# Antibody Fv design against a DUF86 domain-containing protein

The target was a DUF86 domain-containing protein, possibly just one domain of it.

Target sequence: MSRDDAYLLDLLLMAKDAHEFTKNQTRESFLSDRKGQYAVIRCLEVIGEVSKRLSPETIRRFSSIEWSSMARMRDMLIHSYGKVDLDEIWDTVKEDIPHLIATLEPCIDEFERQ

The site was a mostly helical surface. Methionines and other nonpolar side chains lay among many acidic residues and a few basic ones. The binder was an antibody Fv, made of heavy (HC) and light (LC) variable domains.

Starting design: VH: QVQLQESGPGLVAPSQSLSITCTVSGFGFKSKRMNWVRQPPGKGLEWLGMISRDGPTKYNSALKSRLSISKDNSKSQVFLKMNSLHTDDTARYYCARSHHHTFEYWGQGTTLTVSS VL: DIVLTQSPASLSASVGETVTITCRASGNDNPYLAWYQQKQGKSPQLLVYSAYFLLDGVPSRFSGSGSGTQYSLKINSLQPEDFGSYYCQHSNDDVSTFGGGTKLEIK

Co-folded model of the target and the binder:
Amino acid sequence: MSRDDAYLLDLLLMAKDAHEFTKNQTRESFLSDRKGQYAVIRCLEVIGEVSKRLSPETIRRFSSIEWSSMARMRDMLIHSYGKVDLDEIWDTVKEDIPHLIATLEPCIDEFERQ
Amino acid sequence: QVQLQESGPGLVAPSQSLSITCTVSGFGFKSKRMNWVRQPPGKGLEWLGMISRDGPTKYNSALKSRLSISKDNSKSQVFLKMNSLHTDDTARYYCARSHHHTFEYWGQGTTLTVSS
Amino acid sequence: DIVLTQSPASLSASVGETVTITCRASGNDNPYLAWYQQKQGKSPQLLVYSAYFLLDGVPSRFSGSGSGTQYSLKINSLQPEDFGSYYCQHSNDDVSTFGGGTKLEIK
Repeated sequence: MSRDDAYLLDLLLMAKDAHEFTKNQTRESFLSDRKGQYAVIRCLEVIGEVSKRLSPETIRRFSSIEWSSMARMRDMLIHSYGKVDLDEIWDTVKEDIPHLIATLEPCIDEFERQ
Repeated sequence: QVQLQESGPGLVAPSQSLSITCTVSGFGFKSKRMNWVRQPPGKGLEWLGMISRDGPTKYNSALKSRLSISKDNSKSQVFLKMNSLHTDDTARYYCARSHHHTFEYWGQGTTLTVSS
Repeated sequence: DIVLTQSPASLSASVGETVTITCRASGNDNPYLAWYQQKQGKSPQLLVYSAYFLLDGVPSRFSGSGSGTQYSLKINSLQPEDFGSYYCQHSNDDVSTFGGGTKLEIK
């Protein structure tokens, strides 16, 4: 398993968790669910951290994914002592996480075999 | 990759209305908040307003009465309308995508001249 | 609305010098302050987000700092490509404000 393959597997599993934790919620219910919010924020932090560590080759291979935007999201989530923008987190989980899963899921066997 | 392209009338007479279109293309993980920013010749940047994913808008309070931002998701377009134009509305108008409170992608901008 | 007071409005410096640009917010001390570079005839480009973090590809001679209502952009060992205009930007509750800008010119 190459270093990037291990990173992509970790990221994919976190994306699946974020989806699973929110699949039966509405925006309103998520905004009042502190436990769910913390769980999702942690998933997004890991996704963003992995995004920072990927090689240029992997970035080019999966160029439909906005890796830099996910890395910035992680930085903002960790170092923001004021308001976390929960609406933007919800939008990320409902719009961007499905794309991430759809892009990487077909490659899961490749990531695991190494 | 995300790309933004503004298009507008170029020249408009005072008291008329402006309509500018921003066309968005590209892939990936992105914010849905779209912003309009203008820059008069030789001057600084002025934020005009934004539209969020589901349609809510926010506007520069000084210009709010003259501004309207809307979108058409099926065409990936965002629209700026400004009423009651003055000559000091002459500027380059940019659309910009924001994510986590920063403007990460900008169009080239389109120049509007308001002159009789 | 938050007002950003950016200073100086204009700055002349030589290659190799260190310069500092400041941005003071009229209130609210959240970390959602960003810095942009704009070269003549071009669109603005993000340099620093959340007051401290450099966008990928931005040279390490740039650094952001600050807290509360006072923020700074520092450029160490100024290079020819660093000349242009710089803007700070703050966002609160989806309302954004830009500073008045700083034009950095070759001395």

Numbering is sequential along each chain and follows no antibody scheme. Residues marked HC or LC are the binder's, and all others are the target's. The structures and binding effects described here were predicted by a model, and none is an experimental finding.

In the starting design, HC His100 lay against the target's Met73 and Met76, charged HC residues formed salt bridges around it, and the LC covered the stretch from Arg72 to Lys83. Each mutant was built on the current lead and compared with it.

Mutant 1. The swap was LC F53Y, in CDR-L2, where the phenylalanine had rested on Asp75 and His79. The mutant was a better predicted binder and became the current lead. Tyrosine kept the same partners, while HC Thr102 picked up Met76 and LC Pro31 picked up His79. A ring with a polar edge may suit this polar patch, although the hydroxyl showed no hydrogen bond to explain the gain.

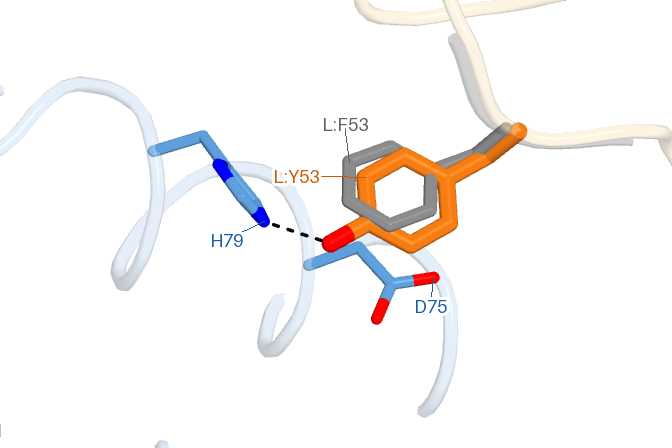
LC F53Y beside Asp75 and His79, with the old side chain in gray, the new one in orange and target residues in blue. Each close-up shows one of several predicted models, with close polar atoms joined by dashes; the text goes by what most predictions agree on, which may be fewer bonds.

Mutant 2. HC S31D was combined with LC Y53G and LC D56L. HC Ser31 had touched Asp91 and hydrogen-bonded to Asp96, LC Tyr53 had covered Asp75 and His79, and LC Asp56 had grazed Ser68. The result was a much poorer predicted binder. The pose shifted: HC Asp31 lay against Glu95, LC Gly53 held no lasting contact, and HC Arg33 traded its salt bridge with Asp85 for one with Asp91. Placing an acid among acids and removing a packed ring could both have hurt.

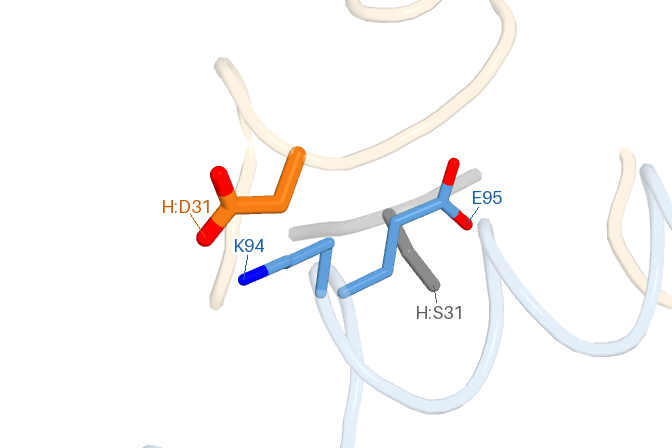
HC S31D near Lys94 and Glu95, with the old binder superimposed on the new pose.

Mutant 3. This mutant carried HC F29L, HC K30S and HC E104S. HC Phe29 had no regular partner and HC Lys30 only brushed Glu95, while HC Glu104 formed a salt bridge with Arg72 and a hydrogen bond with Ser69. It was a far poorer predicted binder, and the model could not place it reliably. Loss of the charge opposite Arg72 was a plausible cause, though the other swaps might have disturbed CDR-H1.

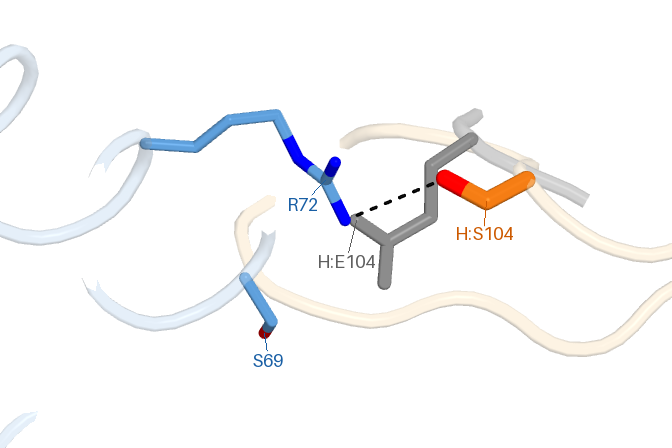
HC E104S with the target's Ser69 and Arg72.

Mutant 4. HC F27K and HC K30R were paired with LC S50W. HC Phe27 had leaned on Ser64, while HC Lys30 and LC Ser50 only just reached Glu95 and Met76, respectively. These swaps gave a much poorer predicted binder. With no dependable pose, the cause stayed open. The lost phenylalanine may have supported CDR-H1, or tryptophan may have been too bulky near Met76.

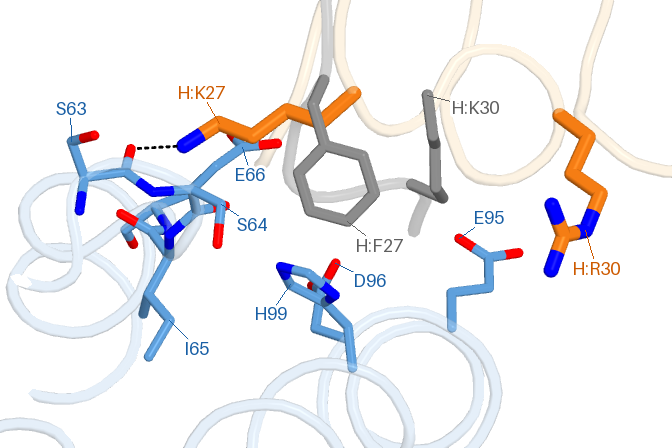
HC F27K and HC K30R with the target's Ser63 to Glu66, Glu95, Asp96 and His99.

Mutant 5. The swaps were HC F29R, HC D54Y and LC N30Q. HC Phe29 had no settled contact, HC Asp54 bridged to Arg27 while sitting near the like-charged Asp91, and LC Asn30 touched Lys83. This was a far poorer predicted binder, whose placement was uncertain. Tyrosine could not have kept the salt bridge, and arginine might have upset the loop if HC Phe29 normally packed inward.

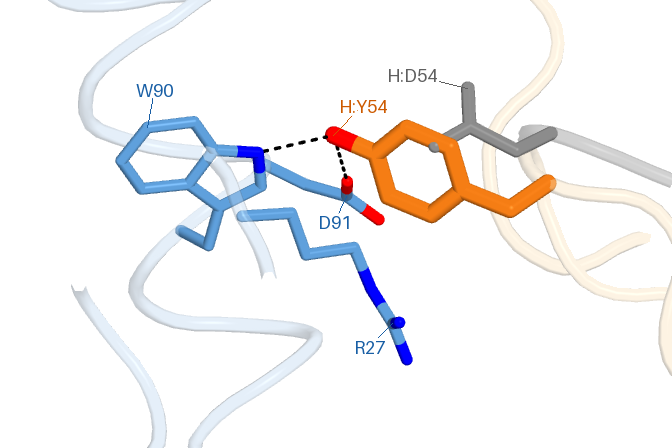
HC D54Y with the target's Arg27, Trp90 and Asp91.

Mutant 6. LC S50L replaced a CDR-L2 serine that made only a glancing contact with Met76. Predicted binding was about the same, and the current lead was kept. Leucine reached Asp75, Met76 and His79, but HC Thr102 lost Met76 and LC Pro31 lost His79. The larger side chain seemed to take over contacts from other binder residues, with little net benefit.

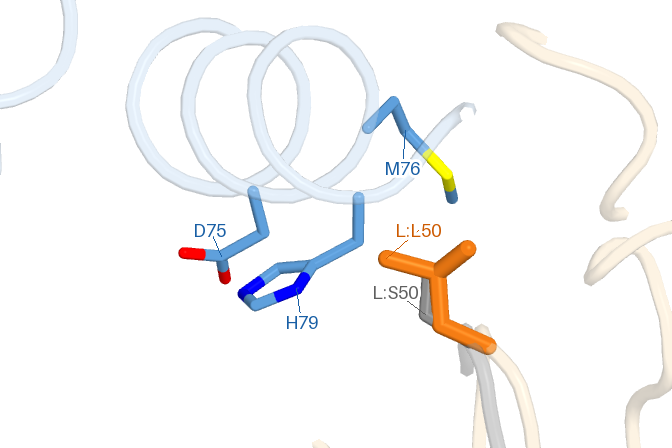
LC S50L with the target's Asp75, Met76 and His79.

Mutant 7. LC Y53H exchanged the ring lying on Asp75 and His79 for a smaller one. The mutant was a comparable predicted binder and was not carried forward. Histidine kept both partners and added a hydrogen bond to His79, while HC Thr102 lost Met76 and LC Tyr32 stopped packing against Ser80. Those changes may have cancelled out, and either polar ring appeared acceptable here.

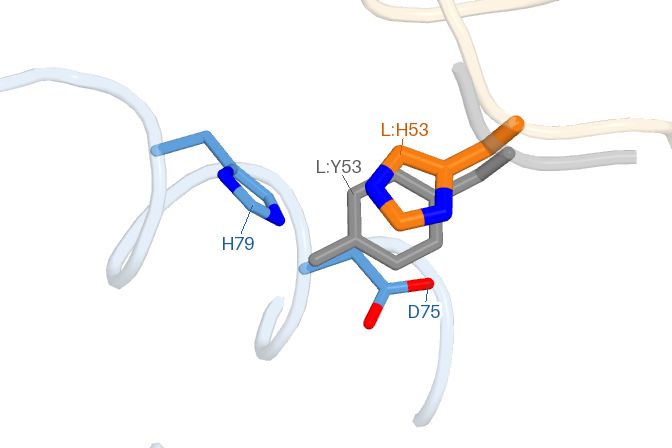
LC Y53H with the target's Asp75 and His79.

Mutant 8. HC E104I replaced the CDR-H3 glutamate that paired with Arg72 and hydrogen-bonded to Ser69, close to the like-charged Glu66. It was a poorer predicted binder. Isoleucine still touched Arg72 but made neither polar bond. HC His100 gained contacts with Ser69 and Arg72, while HC Thr102 and LC Tyr49 came off Met76. This lone swap suggested that nonpolar packing could not replace an acid opposite Arg72.

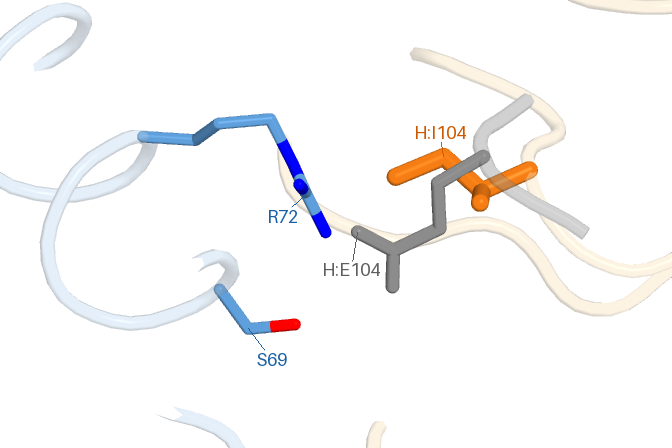
HC E104I with the target's Ser69 and Arg72.

Mutant 9. HC T102F, LC D29Y and LC L55Y each introduced an aromatic ring. HC Thr102 had touched Met76, LC Asp29 had formed a salt bridge with Lys83, and LC Leu55 had lain along Arg72. Together they made a much poorer predicted binder, for which no trustworthy pose emerged. Crowding near Met76 and Arg72, or loss of the charge pair, might have been responsible.

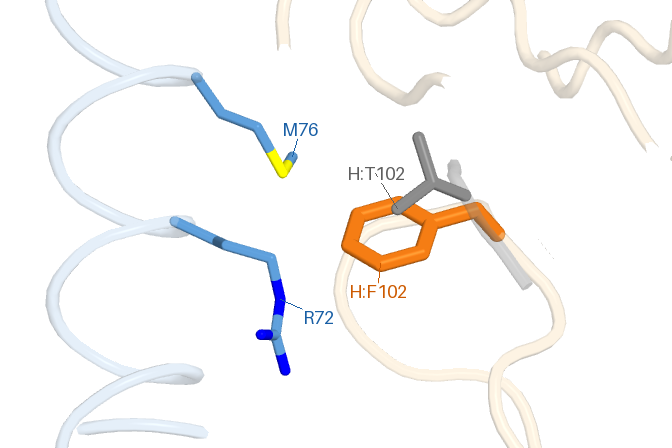
HC T102F with the target's Arg72 and Met76.

Mutant 10. HC F29R was joined by HC H100D and LC Y49N. HC Phe29 lacked a steady partner, whereas HC His100 touched Met73 and Met76 and hydrogen-bonded to Glu88. LC Tyr49, in the framework, covered Arg72, Asp75 and Met76 and hydrogen-bonded to Asp75. The mutant was a far poorer predicted binder and could not be positioned with confidence. Aspartate probably sat badly between methionines and a glutamate, and asparagine lacked tyrosine's reach, but the effects could not be separated.

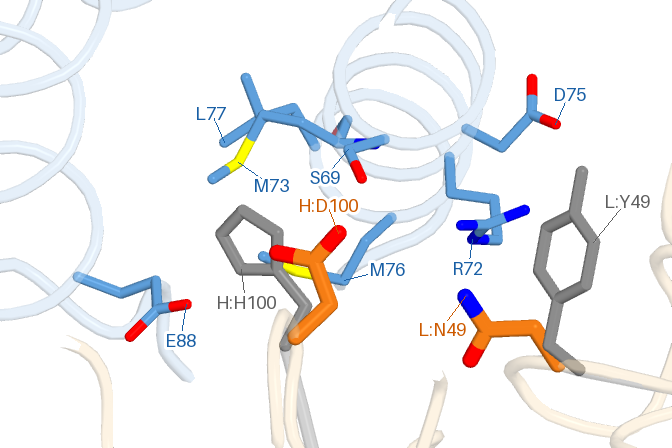
HC H100D and LC Y49N with target residues including Arg72, Met73, Asp75, Met76 and Glu88.

Mutant 11. The swaps were HC R97Y, HC E104W and LC P31N. HC Arg97 and HC Glu104 had formed salt bridges with Glu66 and Arg72, respectively, and LC Pro31 had rested on His79 and Ser80. A much poorer predicted binder resulted, with no reliable binding mode. Trading neighbouring charge pairs for bulky rings was a likely contributor, though the change to CDR-L1 may also have mattered.

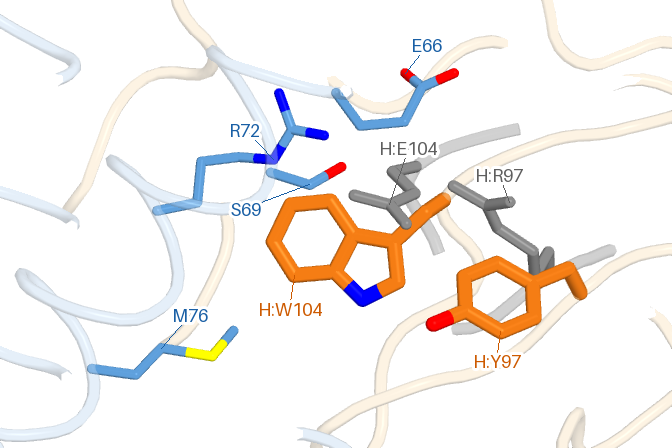
HC E104W and HC R97Y with the target's Glu66, Ser69, Arg72 and Met76.

Mutant 12. HC H99S and HC H100F were made alongside LC P31V. HC His99 had touched Met73, HC His100 had lain on Met73 and Met76 and bonded to Glu88, and LC Pro31 had touched His79 and Ser80. The combination was a better predicted binder and became the current lead. HC Phe100 packed against Met73, Met76, Leu77, Glu88 and Ile89, keeping the backbone hydrogen bond to Glu88 but not the side-chain one. HC Ser99 made only faint contacts, LC Val31 stayed on Ser80, and HC Glu104 lost its bond to Ser69. Fuller packing of the nonpolar patch was a likely reason for the gain, although no swap was tested alone.

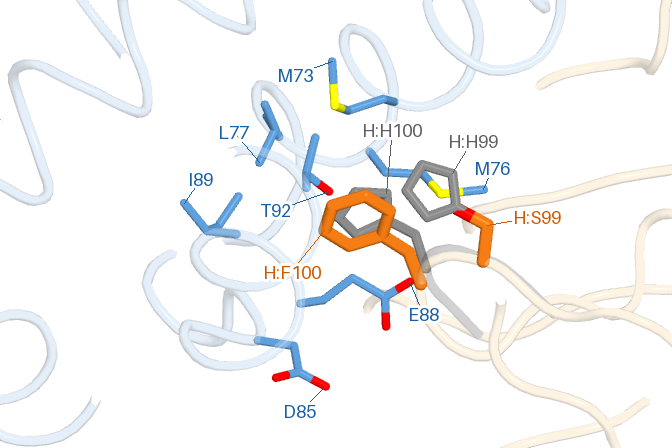
HC H100F and HC H99S with target residues including Met73, Met76, Leu77, Glu88 and Ile89.

Mutant 13. This mutant combined HC F29L, HC R33H and LC V31I. HC Phe29 still had no regular partner, HC Arg33 bridged to Asp85, Glu88 and Asp91, and LC Val31 touched Ser80. It was a far poorer predicted binder. HC His33 kept only a hydrogen bond to Glu88, and HC Arg53 lost its salt bridge to Glu95, although LC Ile31 extended to Lys83. The short, largely neutral histidine probably could not serve this acidic cluster. Every mutant altering HC Phe29 had also fared badly, so a structural role for that residue remained possible.

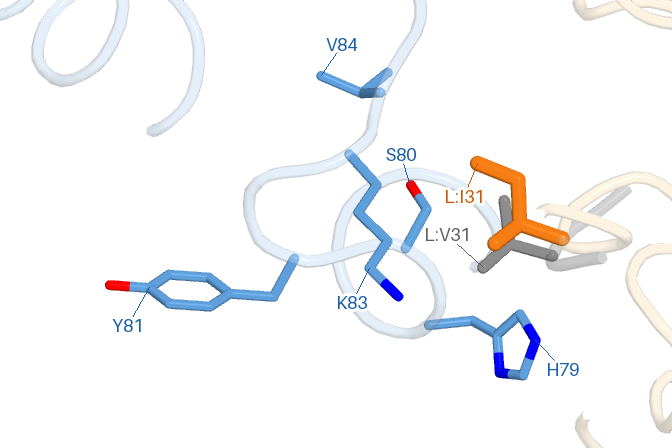
LC V31I with the target's His79, Ser80, Tyr81, Lys83 and Val84.

Mutant 14. The swaps were HC S31G, HC K32N and HC F100I. HC Ser31 had skimmed Glu95, HC Lys32 had paired with Asp96, and HC Phe100 had covered the patch around the methionines. The outcome was a much poorer predicted binder. HC Gly31 and HC Asn32 made little contact, and the Asp96 salt bridge was gone. HC Ile100 kept the methionines and the backbone bond but touched Ser69 and Arg72 in place of Leu77 and Ile89. Both the missing charge and the reduced nonpolar packing may have contributed.

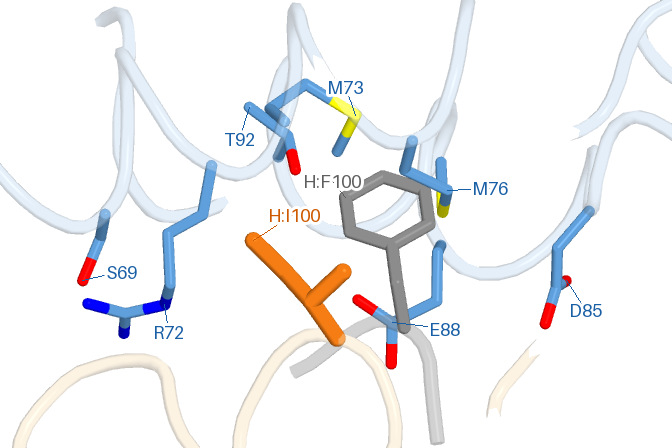
HC F100I with target residues including Ser69, Arg72, Met73, Met76 and Glu88.

Mutant 15. HC S52K, HC H101G and HC E104D were made together. HC Ser52 had no lasting contact, HC His101 touched and hydrogen-bonded to Asp85, and HC Glu104 paired with Arg72. The mutant was a better predicted binder and became the current lead. HC Lys52 formed a new salt bridge with Asp87, HC Asp104 kept the one with Arg72, and HC Arg97 gained a hydrogen bond to Ser69 while moving near the like-charged Arg72. HC Gly101 gave up Asp85. The added charge pair may have driven the gain, but its share was not isolated.

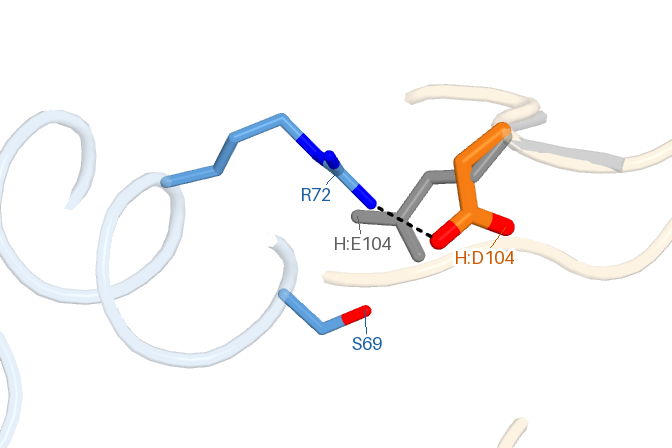
HC E104D with the target's Ser69 and Arg72.

Mutant 15 was the best design overall, a far better predicted binder than the start, with a confidently modelled interface. It carried HC S52K, HC H99S, HC H100F, HC H101G, HC E104D, LC P31V and LC F53Y.

Final design: VH: QVQLQESGPGLVAPSQSLSITCTVSGFGFKSKRMNWVRQPPGKGLEWLGMIKRDGPTKYNSALKSRLSISKDNSKSQVFLKMNSLHTDDTARYYCARSSFGTFDYWGQGTTLTVSS VL: DIVLTQSPASLSASVGETVTITCRASGNDNVYLAWYQQKQGKSPQLLVYSAYYLLDGVPSRFSGSGSGTQYSLKINSLQPEDFGSYYCQHSNDDVSTFGGGTKLEIK

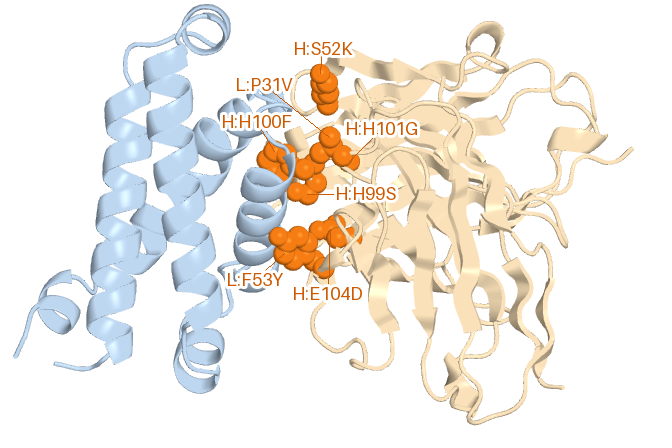
The final complex, with the target in pale blue, the binder in pale orange and side chains that differ from the start as orange spheres.

The predictions favored a nonpolar core surrounded by matched charges. At the core, an aromatic ring at HC position 100 covered Met73, Met76, Val84 and Ile89, while its backbone bonded to Glu88. The acidic rim was met by basic side chains: HC Arg33 at Asp85 and Glu88, HC Lys52 at Asp87, HC Arg53 at Glu95, HC Lys32 at Asp96 and HC Arg97 at Glu66. Arg72 called for an acid at HC position 104, and HC Asp54 and LC Asp29 likewise met Arg27 and Lys83. Around Asp75, the models favored a polar ring at LC position 53, tyrosine or histidine, alongside LC Tyr49.

The predictions argued against removing salt bridges, placing acids by the acidic rim and replacing HC Phe29, and extra bulk at LC position 50 brought no benefit. Of these warnings, only those for HC position 104 and LC position 50 rested on single swaps, so the others were less certain.